The target is a stress-response A/B barrel domain-containing protein from the PVC group.

Target sequence: MNAKSTALAGLACLLTGCTTMRNSTTTEKPMIVHSVFFKLKHDKGSQAEAGFLAQAAELSGIPGVENFQTLKETSPKNNFDFGLSMEFADQAAYDGYNTHPDHVRFVQEVWLKEVVEFQEIDYVPIAD

Starting minibinder sequence: ESKYEAMERYFKQILKNNPGNEEIRRAVEAAIKIYEYTLEETGDEEKALDAAMTAYFKLLSALQ

The two are predicted to dock like this:
Amino acid sequence: MNAKSTALAGLACLLTGCTTMRNSTTTEKPMIVHSVFFKLKHDKGSQAEAGFLAQAAELSGIPGVENFQTLKETSPKNNFDFGLSMEFADQAAYDGYNTHPDHVRFVQEVWLKEVVEFQEIDYVPIAD
Amino acid sequence: ESKYEAMERYFKQILKNNPGNEEIRRAVEAAIKIYEYTLEETGDEEKALDAAMTAYFKLLSALQ
């Protein structure tokens, strides 16, 4: 719980928010990593393939999206061709992305037509 | 391929990837019903698809 909580003044030096303790201040780390792996219907190396990836990269402009990456799958252990990876500070940011009109439109106009197989995996760092 | 068929293929993949997840199954089912109602009311597959997919993502967010 990294909140702010933080600044508790005075009393003695320190705390509610949590914190307590100034030495326990929050550190920034991504709270949710959203990953998707997929195979496209397009021929490998085609202009349509590159066009899809360029359209997917526009999702990085949606508020709350951090560290967006378009990734090429290189392992012989699965049938996917590419991946997207992105991060959100919290669930509210992820929900805003998921329901954002640009995301919904990308799914309707691009993803549904061009992706033949995909898998989504979301995760959070395991706290030390 | 119709908009319904594209949506149905997408949801089939979602269900395959989330076996046994009743909350996701209900969201998918609700989205399909919204597609059907909107199509019957408007005759417009694009409006039906938009209503269905928008509802689906809102239902997913409500699960969180």

All structures and binding effects described here are computed predictions, not laboratory measurements.

## Round 1: I14E+Q64N

Is complex formation favored or disfavored by the binder changes I14E+Q64N? Strongly disfavored, according to the prediction. In the starting design, I14 rests against the target's F118 and Q64 against its Q91; the variant cannot be placed reliably. A charge beside an aromatic ring is a plausible cause, though the changes are not separated here. The starting design remains the current lead.

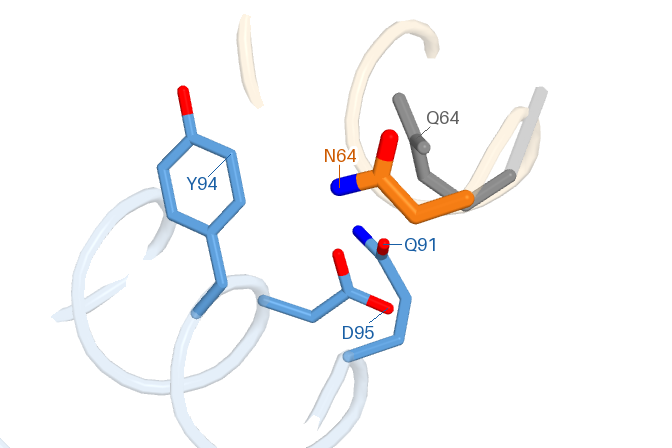
Q64N near target Q91, Y94 and D95, with the variant laid onto the earlier pose, the old side chain gray, the new one orange and target residues blue. Only one of the repeated predictions is pictured each time, with dashes for its possible hydrogen bonds; the text follows the consensus of the predictions, so the two can differ.

## Round 2: L49V

Does the L49V variant bind more tightly than the current lead? No, predicted binding is far weaker. L49 sits against target Q108 and L112 from helix 3, whereas valine only grazes them. Its shorter reach and poorer fit in a helix may both matter, and leucine stays.

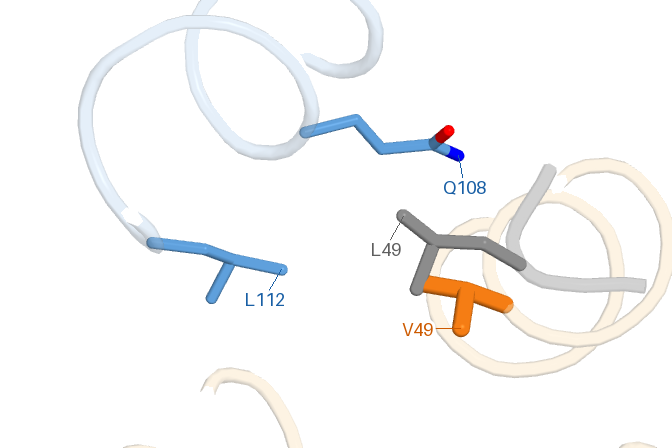
L49V beside target Q108 and L112.

## Round 3: Y10R+L49S

Would Y10R+L49S make a stronger or a weaker candidate? Much weaker, the prediction suggests, so it is dropped. Y10, on helix 1, covers target W111, L112 and F118, and L49 also meets L112. With charged and polar replacements, no convincing binding arrangement emerges, probably because this hydrophobic patch loses its partners.

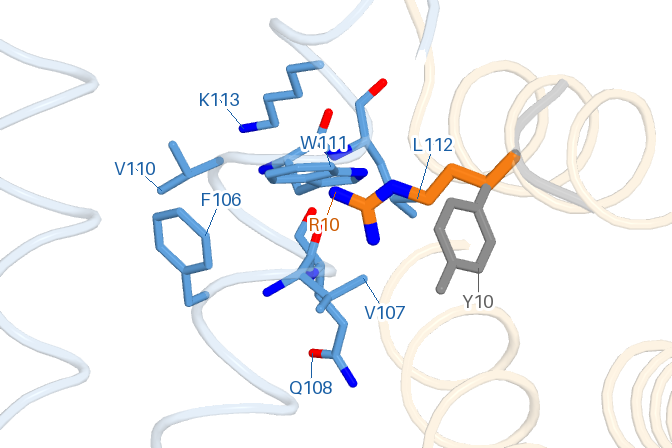
Y10R laid onto the earlier pose, near target residues including V107, W111 and L112.

## Round 4: N17A+F57I

What's the binding verdict on N17A+F57I? Unfavorable: far weaker predicted binding. In the current lead, N17 on helix 1 hydrogen-bonds to the target's F118 backbone and Q119, while F57 on helix 3 nestles among target N98, T99, H103 and V107. The variant has no trustworthy pose to show which change matters more, and neither is kept.

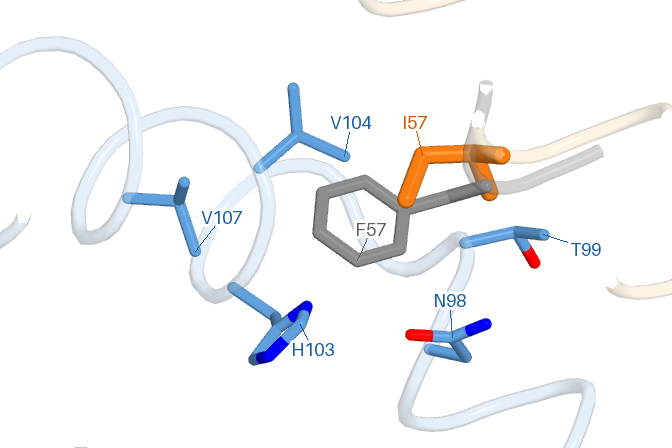
F57I among target N98, T99, H103, V104 and V107.

## Round 5: L49Y+L60W

What does L49Y+L60W do to the interaction? It is predicted to loosen it greatly, and the pair is discarded. On helix 3, L49 already fits against target Q108 and L112, while L60 just brushes target N98. The larger rings may crowd the interface, but the modeled complex is too uncertain to tell.

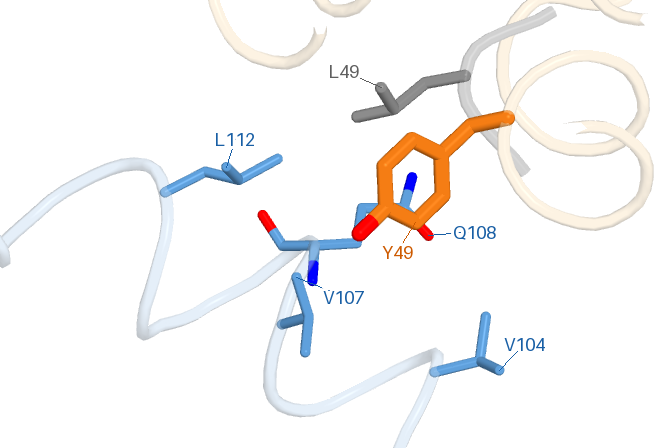
L49Y near target V104, V107, Q108 and L112.

## Round 6: K58A

Does K58A favor or disfavor complex formation? Neither; the prediction is about the same. K58 on helix 3 only skims target T99, as does alanine, so the long charged side chain seems to add little. The current lead keeps its lysine.

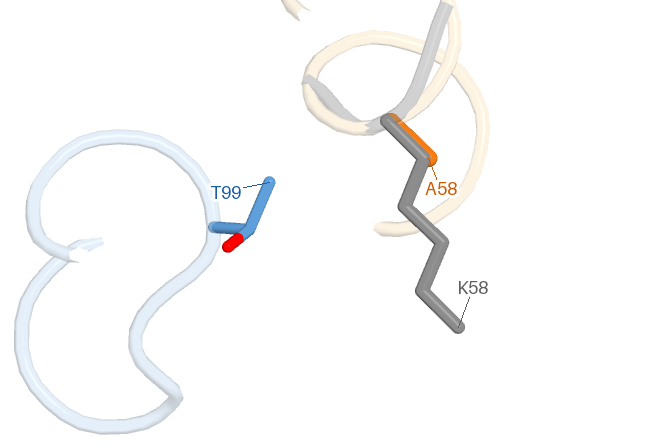
K58A beside target T99.

## Round 7: F57V

Does F57V bind more tightly than the current lead? No, computed binding is weaker, so phenylalanine stays. Valine still meets target N98 and T99 but loses H103 and V107, and binder S61 slips off target D95. The ring apparently spans a surface that a small branched side chain cannot.

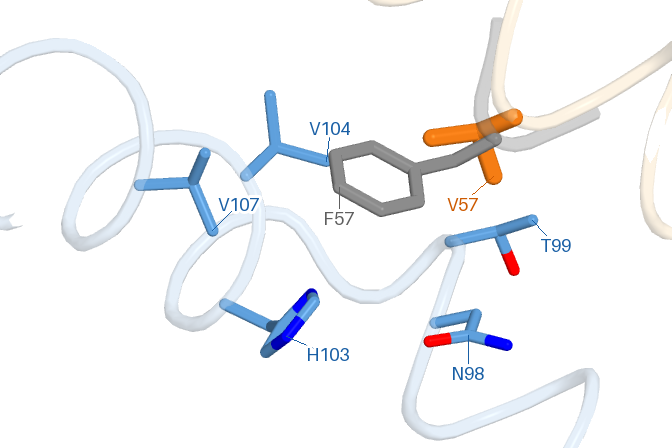
F57V among target N98, T99, H103, V104 and V107.

## Round 8: M53Y+L60S

Would M53Y+L60S be a stronger or a weaker candidate? Neither; it seems equivalent in the prediction and is not adopted. On helix 3, M53 leans on target Q108, and tyrosine adds V107 and L112; position 60 hardly reaches the target either way. Contacts shift elsewhere too, and losses such as binder Y10 leaving target W111 may offset the gains.

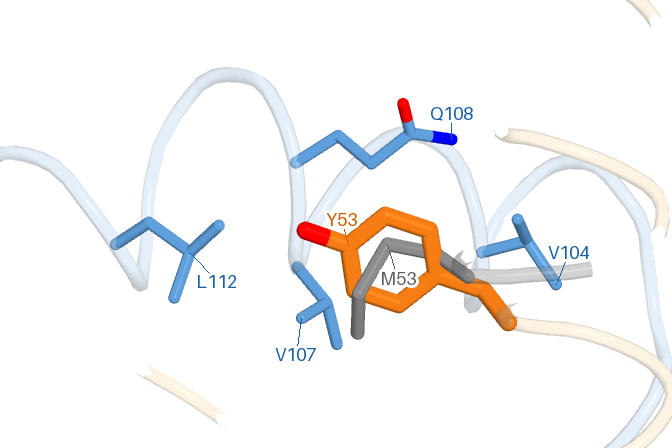
M53Y near target V104, V107, Q108 and L112.

## Round 9: M53L

What's the verdict on M53L? Favorable: stronger predicted binding. Leucine keeps the contact with target Q108 and adds V107. Binder Y10 also reaches V107, binder A6 meets target L112, and the hydrogen bond to Q108 passes from binder D50 to the backbone of binder E46. A compact hydrophobic side chain may let its neighbors settle better. M53L enters the current lead.

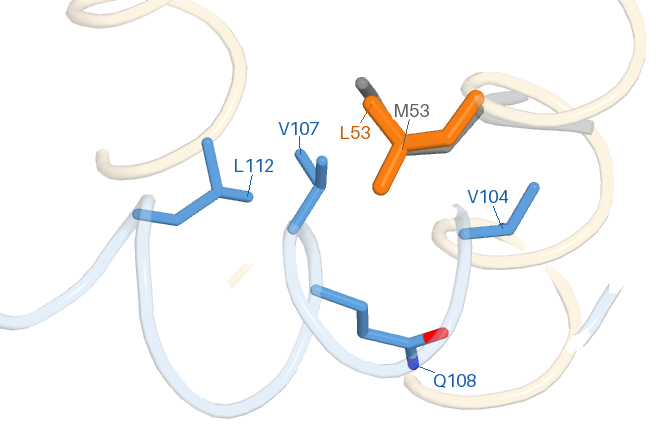
M53L near target V104, V107, Q108 and L112.

## Round 10: E46V+L49F

Is complex formation favored or disfavored by E46V+L49F? Heavily disfavored in the model, so both are left behind. Position 46 on helix 3 loses its backbone hydrogen bond to target Q108. F49 retains leucine's partners, target Q108 and L112, but binder F57 parts from target T99. The extra bulk may nudge the helix, although either change could be responsible.

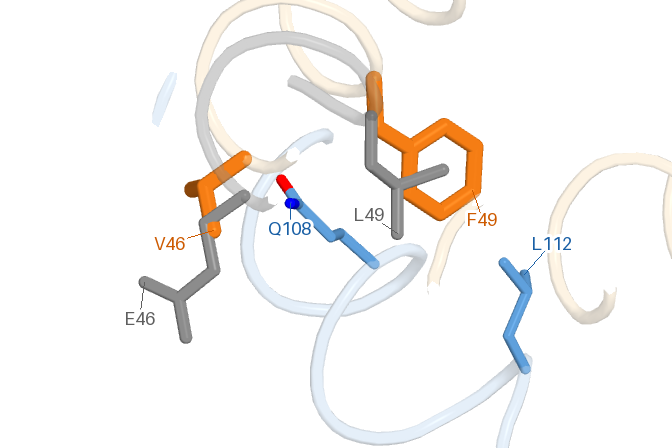
L49F and E46V beside target Q108 and L112.

## Round 11: R9L+Y10T

Does R9L+Y10T bind more tightly than the current lead? No, binding is expected to be much weaker, and the pair is set aside. On helix 1, R9 hydrogen-bonds to the target's L112 backbone, while leucine finds no lasting contact. T10 keeps target L112 and F118 but gives up V107 and W111. Both the polar and the hydrophobic loss could contribute.

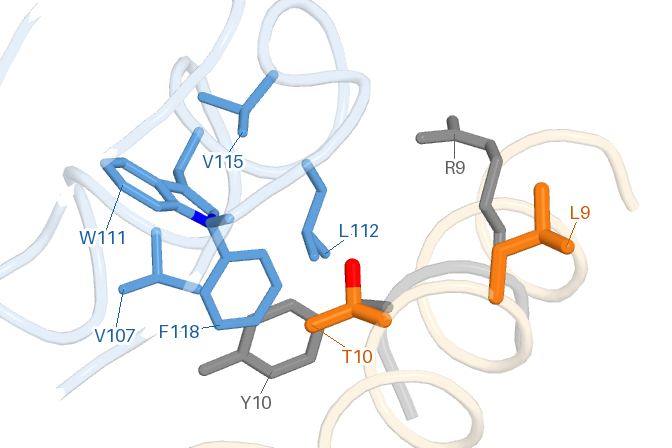
Y10T and R9L near target V107, W111, L112, V115 and F118.

## Round 12: D50E+L53A

Is D50E+L53A a stronger or a weaker candidate? Far weaker, by the prediction. Position 50 only grazes target V104 and Q108 with either acid. Alanine, however, loses the hold that L53 has on target V107 and Q108, and binder Y10 and F57 shed contacts too. A gap at position 53 is the likelier explanation, and the current lead stands.

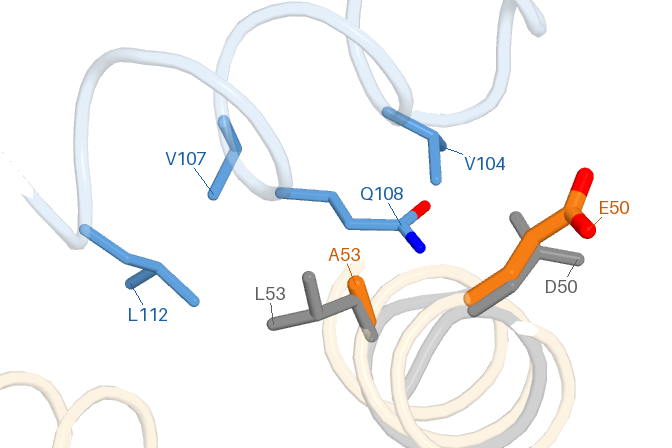
L53A and D50E near target V104, V107, Q108 and L112.

## Round 13: N17E+F57Y

How does N17E+F57Y affect the interaction? It loosens it sharply in the prediction, leaving no dependable pose, and is not kept. Glutamate lacks the amide donor that N17 can offer the target's F118 backbone, and tyrosine brings a hydroxyl into the F57 site around target H103, V104 and V107. Either could be costly.

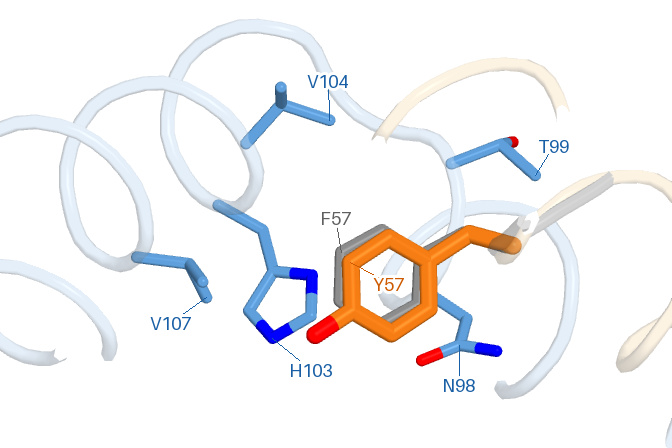
F57Y laid onto the earlier pose, among target N98, T99, H103, V104 and V107.

## Round 14: Q13K+F57N

Does Q13K+F57N favor or disfavor the complex? It is predicted to disfavor it strongly, so neither change survives. Q13 on helix 1 lies against target E117 and F118, where lysine might pair with the acid, but the variant cannot be positioned with confidence. Losing the F57 ring is a reasonable suspect, given round 7.

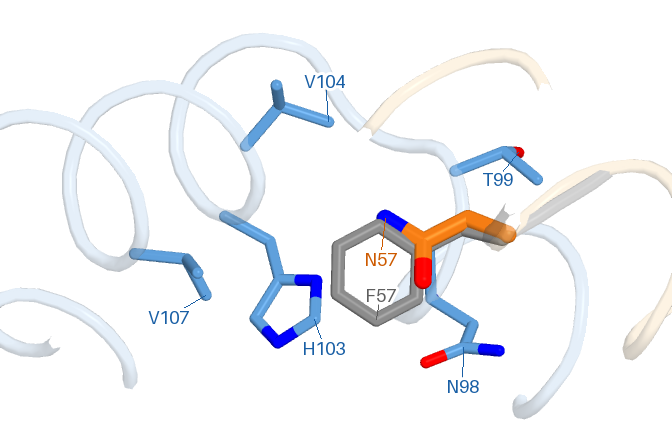
F57N laid onto the earlier pose, among target N98, T99, H103, V104 and V107.

## Round 15: A6Q+S61A

What's the binding verdict on A6Q+S61A? Favorable: modeled binding is stronger, and both join the current lead. Q6 on helix 1 touches target L112, as alanine does. A61 on helix 3 stays against target D95 without serine's hydrogen bond, and binder K3 comes near the like-charged target K113. These contacts don't explain the gain, though alanine's preference for helices may help.

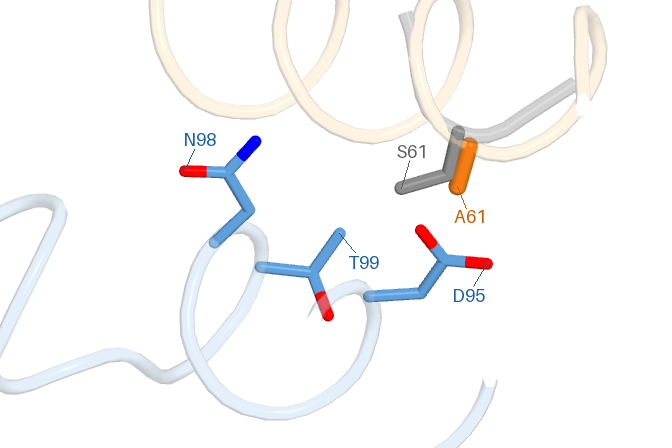
S61A near target D95, N98 and T99.

## Round 16: D50N+Q64N

Does D50N+Q64N bind more tightly than the current lead? Yes, it is predicted to. Where D50 scarcely reaches the target, N50 hydrogen-bonds to its Q108. At the binder's tail, N64 keeps target Q91 and adds a hydrogen bond to target D95. Either new bond could account for the gain, and both changes carry forward. In hindsight, I14E looks the likelier culprit in round 1.

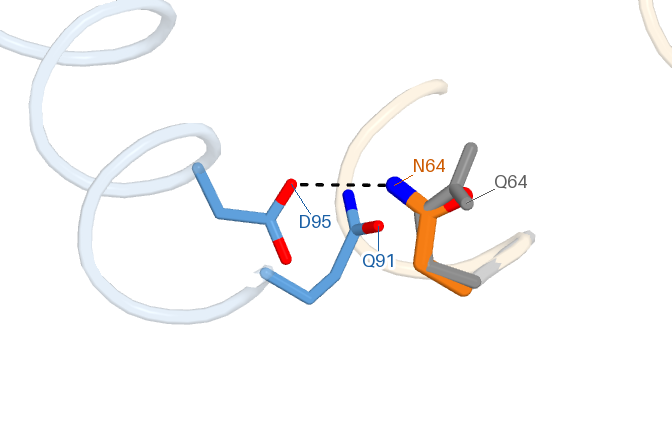
Q64N beside target Q91 and D95.

## Round 17: Q6R+L49A

Would Q6R+L49A be a stronger or a weaker candidate? Weaker, the model suggests, so it is passed over. R6 keeps target L112 and also meets K113, another positive residue. A49 holds target Q108 but loses L112, and binder E46 approaches target E109. Thinner packing and like-charge repulsion may share the blame.

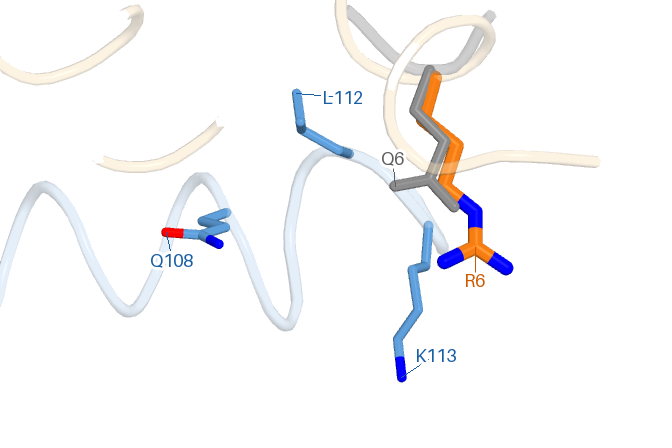
Q6R near target Q108, L112 and K113.

## Round 18: Y35F+K58A

What does Y35F+K58A do to the interaction? Nothing notable; predicted binding holds. Position 35 on helix 2 makes no persistent target contact with either ring. K58 now rests on target T99, which alanine hardly reaches, yet that contact appears dispensable. The current lead is unchanged.

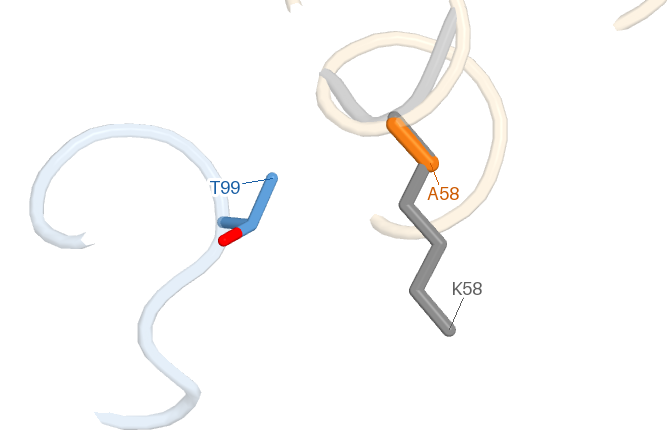
K58A beside target T99.

## What this target wants

The best design overall carries A6Q+D50N+M53L+S61A+Q64N. It is predicted to bind far better than the start, with a confidently modeled interface.

Final sequence: ESKYEQMERYFKQILKNNPGNEEIRRAVEAAIKIYEYTLEETGDEEKALNAALTAYFKLLAALN

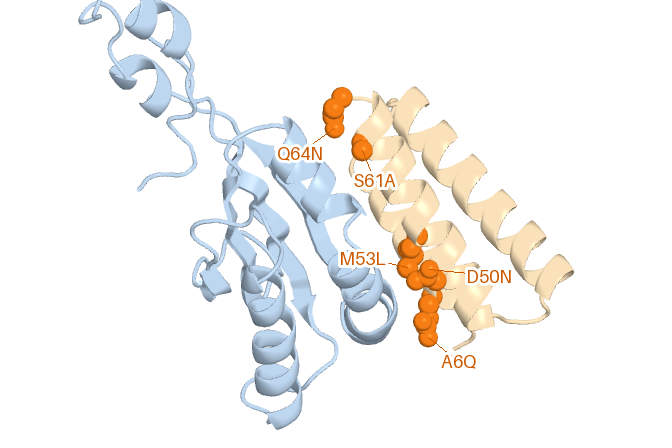
The final complex, with the target pale blue, the binder pale orange and side chains that differ from the start as orange spheres.

The predictions favor a closely fitted hydrophobic center on binder helices 1 and 3. Single changes give the clearest evidence: leucine at 49 against target Q108 and L112, leucine at 53 against V107 and Q108, and phenylalanine at 57 across N98, T99, H103, V104 and V107. Paired changes also suggest keeping the binder's aromatic Y10 over target V107, W111, L112 and F118, and its nonpolar I14 beside F118.

Around that center, the predictions favor hydrogen-bond donors. Binder R9, Q13 and N17 engage the target's backbone, while N50 and N64 reach its Q108 and D95. Binder Q6 and A61 are favored together. All of these positions change only in pairs, so their individual worth is less certain.

The predictions argue against shrinking the central side chains and, more tentatively, against adding charge or polarity there or putting a ring at 49. Binder positions 35 and 58 appear tolerant of the changes tried.